Reshaping a helical minibinder against a MepB family protein

The starting design is a 73-residue minibinder that lays its third helix across strands and loops of a bacterial MepB family protein. All structures and binding outcomes here are computed, not measured.

Target: MTTENTLYADLKVVKELVYDKCGFRLTNLKLNSESIEYGACSFELDGQKIEHRISKITPTKTGQFVTIWKRDKNGVTEPFDILDDIDFIAITSKSGDNIGQFIFPKSVLADKGVIIQNGKGGKRGIRVYPSWDTVTNKQAGKTQSWQTKYFVIINNDNTTDFDLTRKILNKTNRN

Starting binder: MDLDELLKDYSLDEQLEILMELFKIYKYKKDNGIFDIEIVENILDDIEDKLYSVKSQMDNPKEVYKLIVKFLQ

Backbone model:
Amino acid sequence: MTTENTLYADLKVVKELVYDKCGFRLTNLKLNSESIEYGACSFELDGQKIEHRISKITPTKTGQFVTIWKRDKNGVTEPFDILDDIDFIAITSKSGDNIGQFIFPKSVLADKGVIIQNGKGGKRGIRVYPSWDTVTNKQAGKTQSWQTKYFVIINNDNTTDFDLTRKILNKTNRN
Amino acid sequence: MDLDELLKDYSLDEQLEILMELFKIYKYKKDNGIFDIEIVENILDDIEDKLYSVKSQMDNPKEVYKLIVKFLQ
């Protein structure tokens, strides 16, 4: 299965088991070749702009690594910025039969220094810690603690937390 | 340690080399109980993730990934 086919399969799972059941309409899907190994694409959920990635398990550390860079007008890599025309960065994570998605509002990412705010911060890649990972490092534990507030485990049954998902995605649309 | 500030003026190849050398230094400190172990472990963790970040930006990420994995073993 090619990387592109894997991306489509993972997106279908998330769309059908989470987004559709929450009542969101996924539109304007665009693949991004620049980080295709990390499932890079963008789409909209009821007009909310999502920058999507798939994280990878690495052999020596708990958690998963994911890229979150773009290129500037000169072709040089840079982190995302709070001024960019995105609303969320979503990161799909898999481990064995487990699948889940972090849905990070850009304000949260800015507050945590993941994206640039006021010319400060910004990361080109981060490690994410799904709730199913047991971490023993104090720094990893602090990171997992804030990240899992935005993490939805995806199940085939009613155990998926649709209320959490709607709360995260509706914070900008509750008008 | 702010690795982004340390590395900002170096090419991706130079950043990879610097990170690998820093990893060796801090791995030695950890193995020999030199300096505060929590600080040393946090620095090693940051270096490891930064290696993958640098790799993702390079023209040959599959080859660099294999190098990093072998190096970290």
């Amino acid at each position: 299965m090619t990387t592109e086919n894997t991306l489509y399969a993972d997106l279908k799972v998330v769309k059908e088991l989470v987004y559709d059941k929450c009542g969101f309409r996924l539109t304007n899907l665009k693949l991004n070749s620049e980080s295709i190994e990390y499932g890079a694409c963008s789409f909209e959920l009821d007009g909310q702009k999502i920058e999507h990635r798939i994280s990878k398990i690495t052999p020596t550390k708990t958690g998963q690594f994911v890229t979150i860079w773009k290129r500037d007008k000169n072709g040089v890599t840079e982190p995302f910025d709070i001024l960019d025309d995105i609303d969320f960065i979503a990161i799909t994570s898999k481990s064995g039969d487990n699948i889940g998605q972090f849905i990070f509002p850009k304000s949260v990412l800015a507050d945590k220094g993941v994206i640039i705010q006021n010319g400060k911060g910004g990361k080109r890649g981060i490690r994410v810690y799904p709730s199913w990972d047991t971490v023993t490092n104090k720094q990893a534990g602090k990171t997992q603690s804030w990240q899992t507030k935005y993490f939805v485990i995806i199940n085939n049954d009613n155990t998926t937390d649709f209320d959490l998902t709607r709360k995260i995605l509706n914070k900008t649309n509750r008008n | 340690m702010d690795l982004d500030e340390l590395l900002k003026d170096y090419s991706l190849d130079e950043q990879l080399e610097i990170l690998m050398e820093l990893f060796k230094i801090y791995k030695y400190k950890k193995d020999n109980g030199i300096f505060d172990i929590e600080i040393v472990e946090n620095i090693l963790d940051d270096i490891e993730d930064k290696l993958y970040s640098v790799k993702s930006q390079m023209d040959n990420p599959k080859e660099v990934y294999k190098l990093i994995v072998k190096f970290l073993q």

Along that helix, D45, D46, E48 and D49 meet the target's T60, K61, R127, N137 and Q139. Binder Y52 rests on target T58 and F65, while S56 and Q57 reach target W69.

Does D49P+Y52A sacrifice binding strength? D49 forms salt bridges with target K61 and R127, and Y52 covers T58 and F65. Yes, predicted strength is sacrificed. The binder sits differently, and neither replacement holds a contact. Lost charge pairing, lost packing or proline's distortion of the helix could each be responsible.

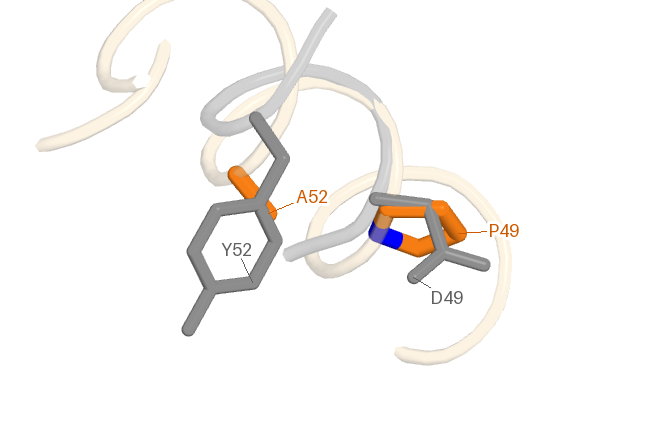
D49P+Y52A, old binder overlaid on the new pose, with old side chains gray and new ones orange; target residues, blue elsewhere, are too distant to draw. Dashes in these pictures mark polar contacts in a single prediction; the discussion ignores those that don't recur across predictions.

Does D4L+D45K+E48D tighten or loosen the modelled complex? D4 grazes target G122, D45 hydrogen-bonds to K61 and N137, and E48 to T60. It loosens the complex greatly. The pose changes, leaving all three without steady partners. A lysine facing target K61 may be repelled, though its effect is not isolated.

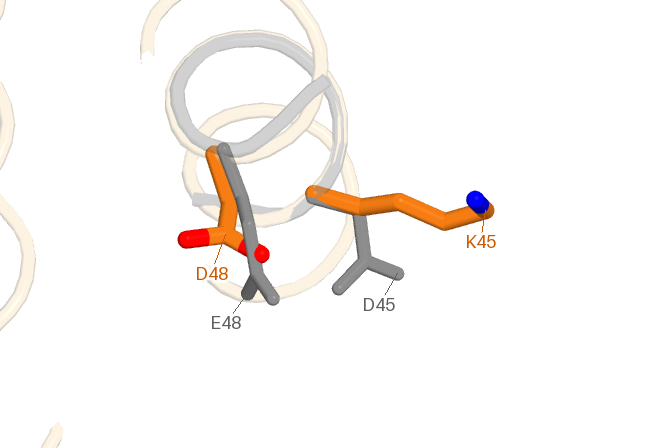
D45K+E48D, old binder overlaid on the new pose, with no target residue in range.

Is D4E+Y65E an upgrade? D4 brushes target G122, and Y65 skims I57, T58 and P59. Yes, a predicted upgrade, and it becomes the incumbent, the design that edits build on. E4 forms a salt bridge with target R124 and hydrogen-bonds to its backbone, probably thanks to glutamate's longer reach. E65 pairs with target K56 despite the acidic E37 nearby. Either replacement could supply the gain.

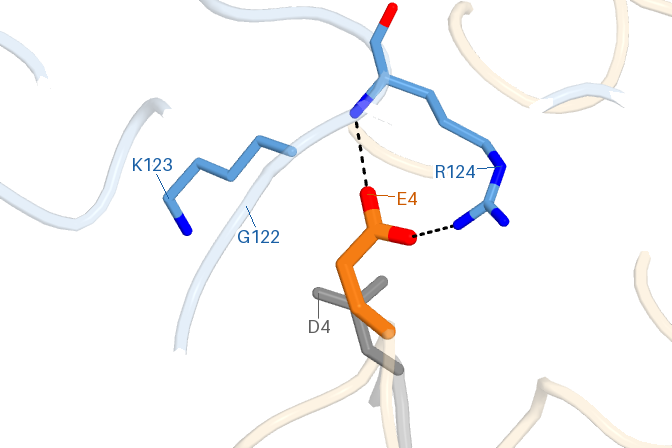
D4E with target G122, K123 and R124.

Does E4Y+N42T+Y52V give better affinity than the incumbent has? E4 holds target R124, N42 leans on Q139, and Y52 on T58 and F65. No, predicted affinity is far poorer. The model cannot place the binder reliably, so blaming the lost salt bridge or aromatic packing is only an inference.

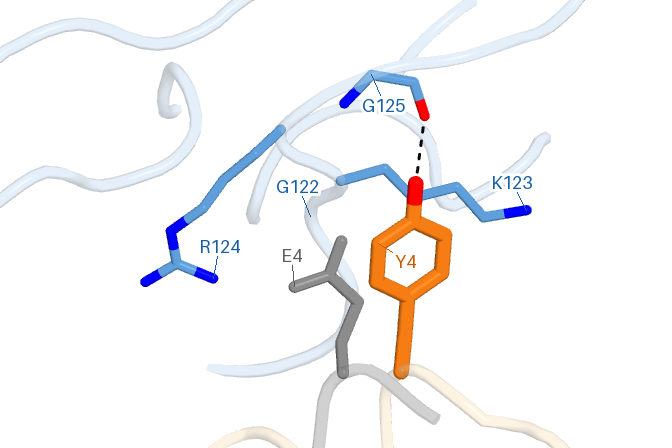
E4Y with target G122, K123, R124 and G125.

Does E4M+L72K cost binding strength? It replaces the partner of target R124 and a leucine lightly touching T60. Yes, computed strength falls sharply, again with no dependable pose. Methionine cannot form a salt bridge, but the new lysine may share the blame.

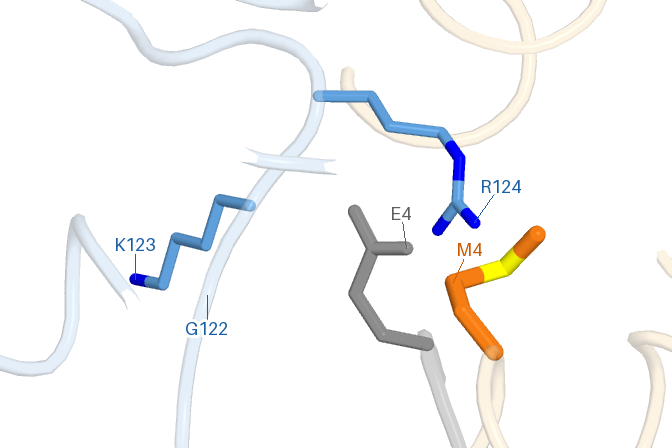
E4M with target G122, K123 and R124.

In the model, does L3F+P61S tighten or loosen the complex? L3 has no lasting contact, and binder P61 only grazes target E37. It tightens the complex, and both replacements stay. F3 and S61 touch no more than their predecessors did, so their contacts do not explain the gain.

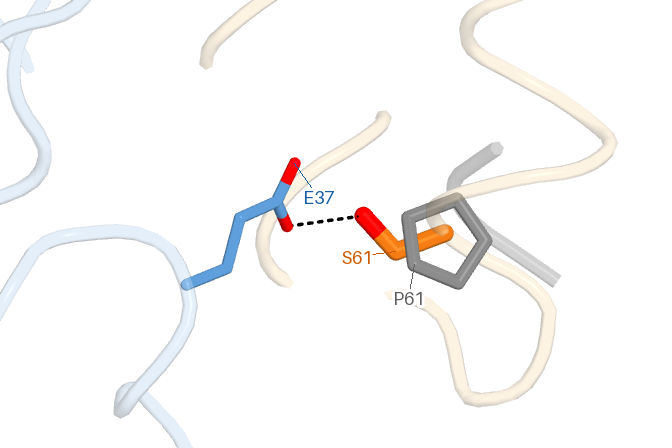
P61S with target E37.

Is E38S+Y52S+Q73F an upgrade? Y52 lies against target T58 and F65, while E38 and Q73 just reach K138 and T60, respectively. No, a large predicted downgrade, with no trustworthy placement. Every step removing Y52 so far has lost ground, which suggests its ring matters, although it has never changed alone.

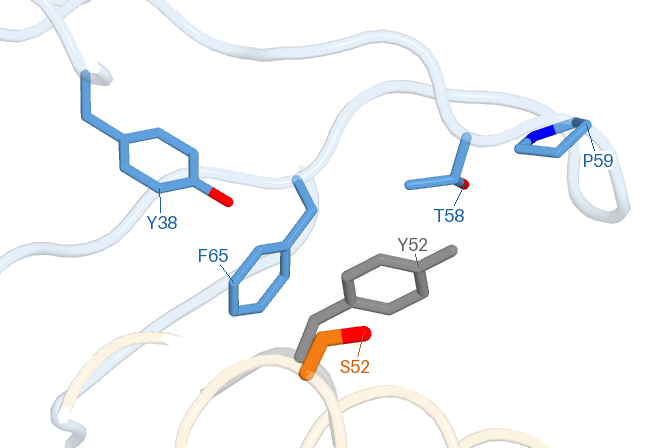
Y52S with target Y38, T58, P59 and F65.

Does E41L+Y52Q+S56V improve on the incumbent's affinity? E41 has no steady partner, Y52 covers target T58 and F65, and S56 hydrogen-bonds to W69. No, expected affinity is much poorer. Q52 retains only F65, while V56 nestles against target Y38, T67 and W69. That new packing apparently cannot make up for the missing ring and hydrogen bond.

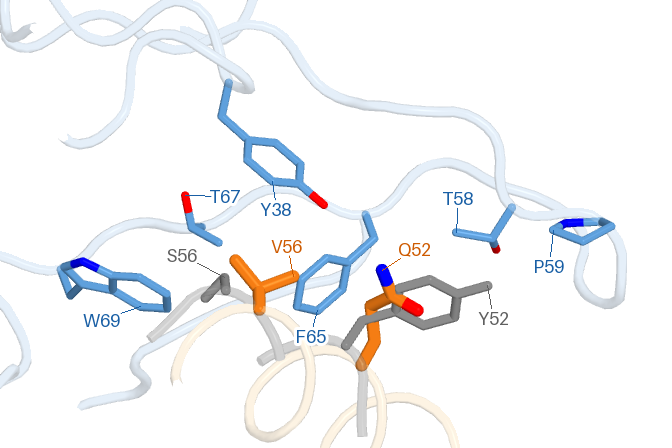
Y52Q+S56V with target Y38, T58, P59, F65, T67 and W69.

Does S53D+K55F sacrifice strength? S53 sits on target F65, and K55 bonds with E37 and Y38. Yes, much of the predicted strength goes. D53 contacts target R124 instead of F65, F55 finds no partner, and binder E4 loses its bond to R124's backbone. A charge beside the nonpolar F65 may be costly.

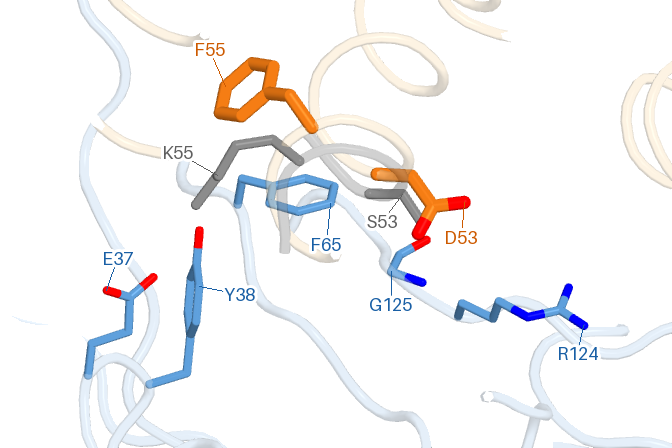
S53D+K55F with target E37, Y38, F65, R124 and G125.

Does E38R+S53K tighten or loosen the computed complex? E38 skims target K138, and S53 touches F65. It loosens the complex considerably. The binder shifts, and neither new side chain keeps a contact. Repulsion from target K138 and R124 is a plausible cause.

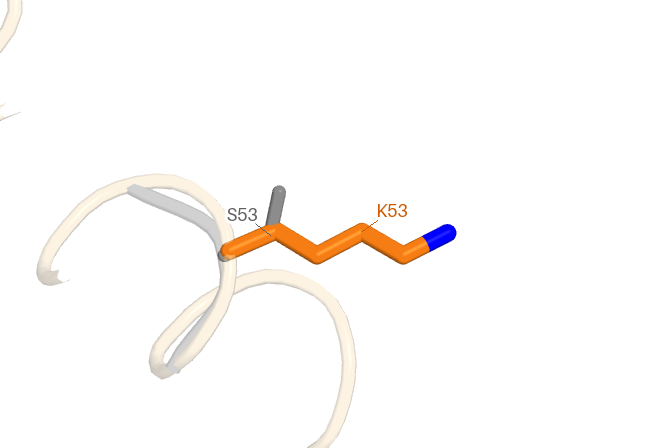
S53K, old binder overlaid on the new pose, with no target residue in range.

Is E4Q+N42K+S53I an upgrade? E4 engages target K123 and R124, N42 meets Q139, and S53 meets F65. No, a steep downgrade in the model. I53 fits against target F65, R124 and G125, but Q4 lacks the salt bridge, and hydrogen bonds to target N137 and Q139 disappear. Those polar losses seem to outweigh the added packing.

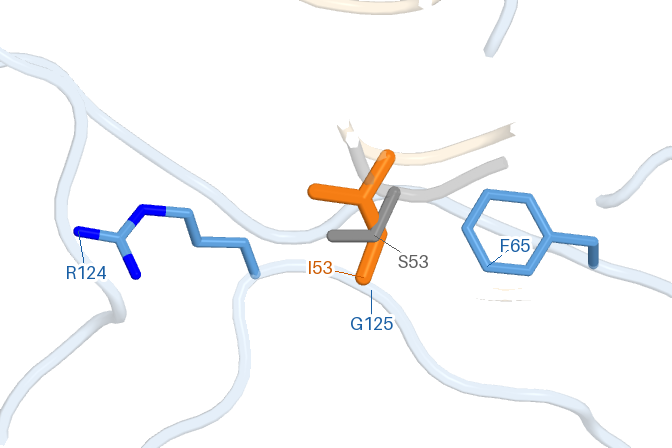
S53I with target F65, R124 and G125.

Does E41Y+D45Y bring better affinity? E41 has no stable contact, whereas D45 bonds with target K61 and N137. No, predicted affinity is far poorer. Both tyrosines lean on N137, and Y45 keeps a backbone hydrogen bond to K61. The salt bridge to K61 and hydrogen bond to N137 are gone, however, and bulk appears a poor substitute.

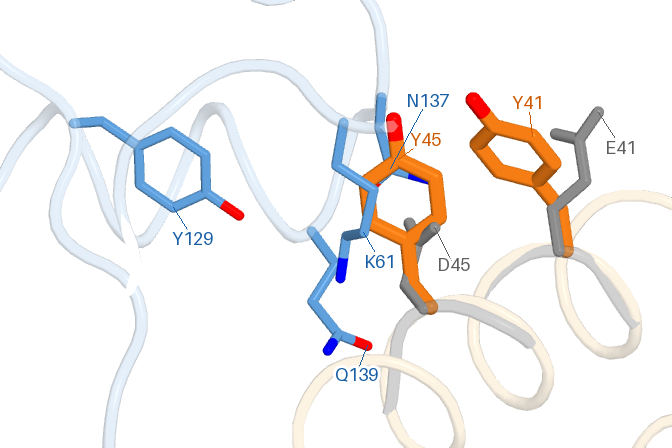
E41Y+D45Y with target K61, Y129, N137 and Q139.

Does E38W+V69F give up strength? E38 brushes target K138, and V69 rests on P59. Yes, modelled strength drops. F69 still meets P59 and W38 holds nothing, while contacts with target Q139 and between binder S53 and target F65 fade. The bigger side chains may nudge the third helix out of position.

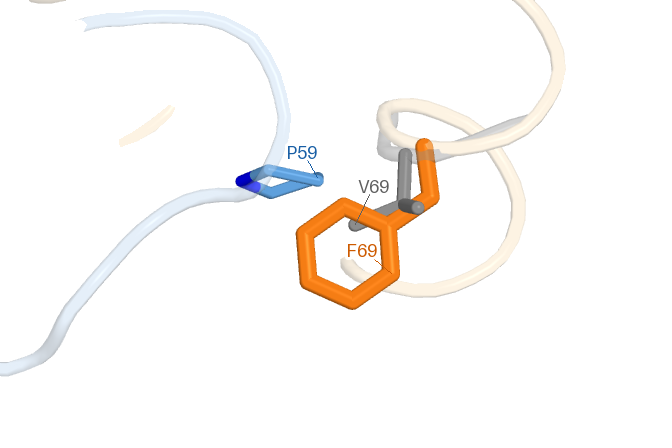
V69F with target P59.

Does E4R+Q57D tighten or loosen the modelled complex? E4 pairs with target R124, while Q57 lies against W69, T77 and R124 and hydrogen-bonds to T77. It loosens the complex greatly. D57 gains a salt bridge to target R71 but loses T77, and R4 puts a positive charge beside R124, probably turning attraction into repulsion.

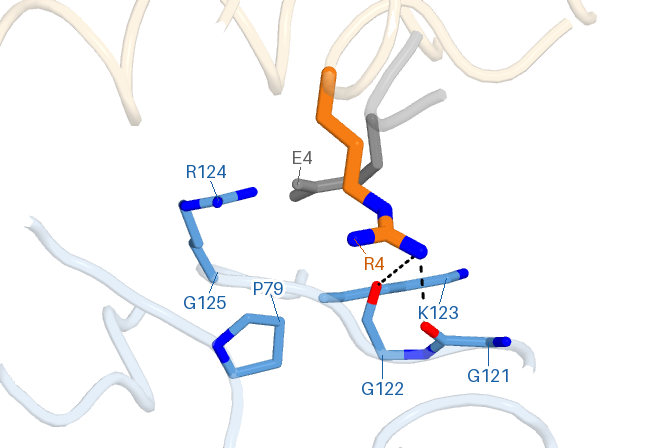
E4R with target P79 and G121 through G125.

Is K50F+S53T+K55A an upgrade? K50 sits near the like-charged target R124, and S53 touches F65. K55 bonds with target E37 and Y38 but lies close to K56. Yes, a predicted upgrade, and all three are kept. F50 grazes target R124, T53 contacts both F65 and R124, and binder Q57 gains a hydrogen bond to R124. A55 has no steady contact, so K55's bonds are dispensable here. Reduced repulsion and threonine's extra methyl group may both help.

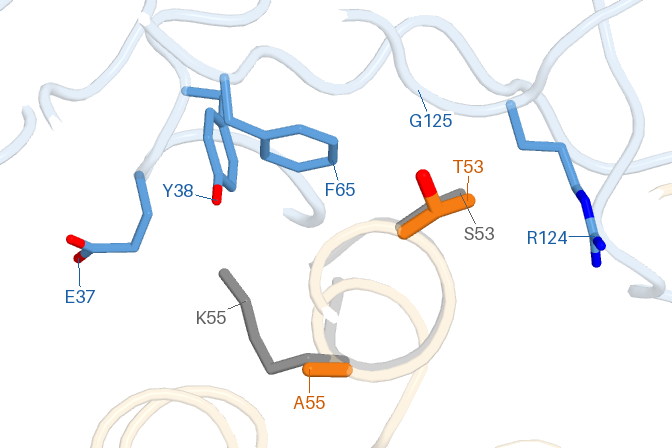
S53T+K55A with target E37, Y38, F65, R124 and G125.

That incumbent is the best design overall, carrying L3F+D4E+K50F+S53T+K55A+P61S+Y65E. It is predicted to bind far better than the start, with a confidently modelled interface.

Final binder: MDFEELLKDYSLDEQLEILMELFKIYKYKKDNGIFDIEIVENILDDIEDFLYTVASQMDNSKEVEKLIVKFLQ

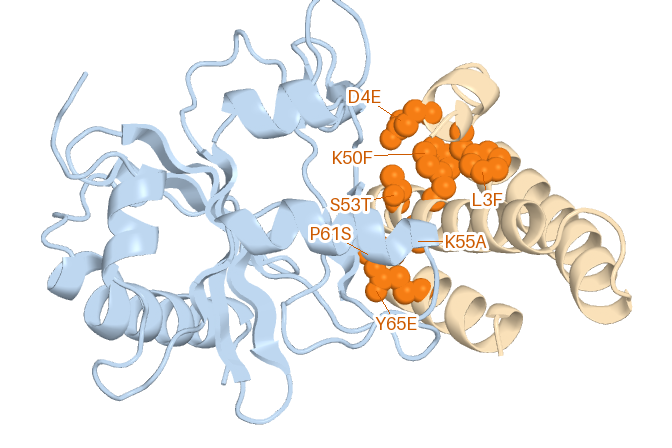
The final complex, target pale blue and binder pale orange, with side chains changed from the start as orange spheres.

The predictions favor acidic side chains facing this target's basic ones: binder E4 at target R124, D45 and D49 at K61, D49 also at R127, and E65 at K56. They favor an aromatic Y52 and a small, neutral T53 over target F65, with a compact V69 on P59. Around these, binder D46, E48, S56 and Q57 supply hydrogen bonds to target Q139, T60, W69 and T77, respectively.

Because replacements always come in groups, each preference is an inference. Still, the predictions argue against positive charge near target R124 or K61, either charge at binder position 53, proline within the third helix, and trading the key acids for bulk.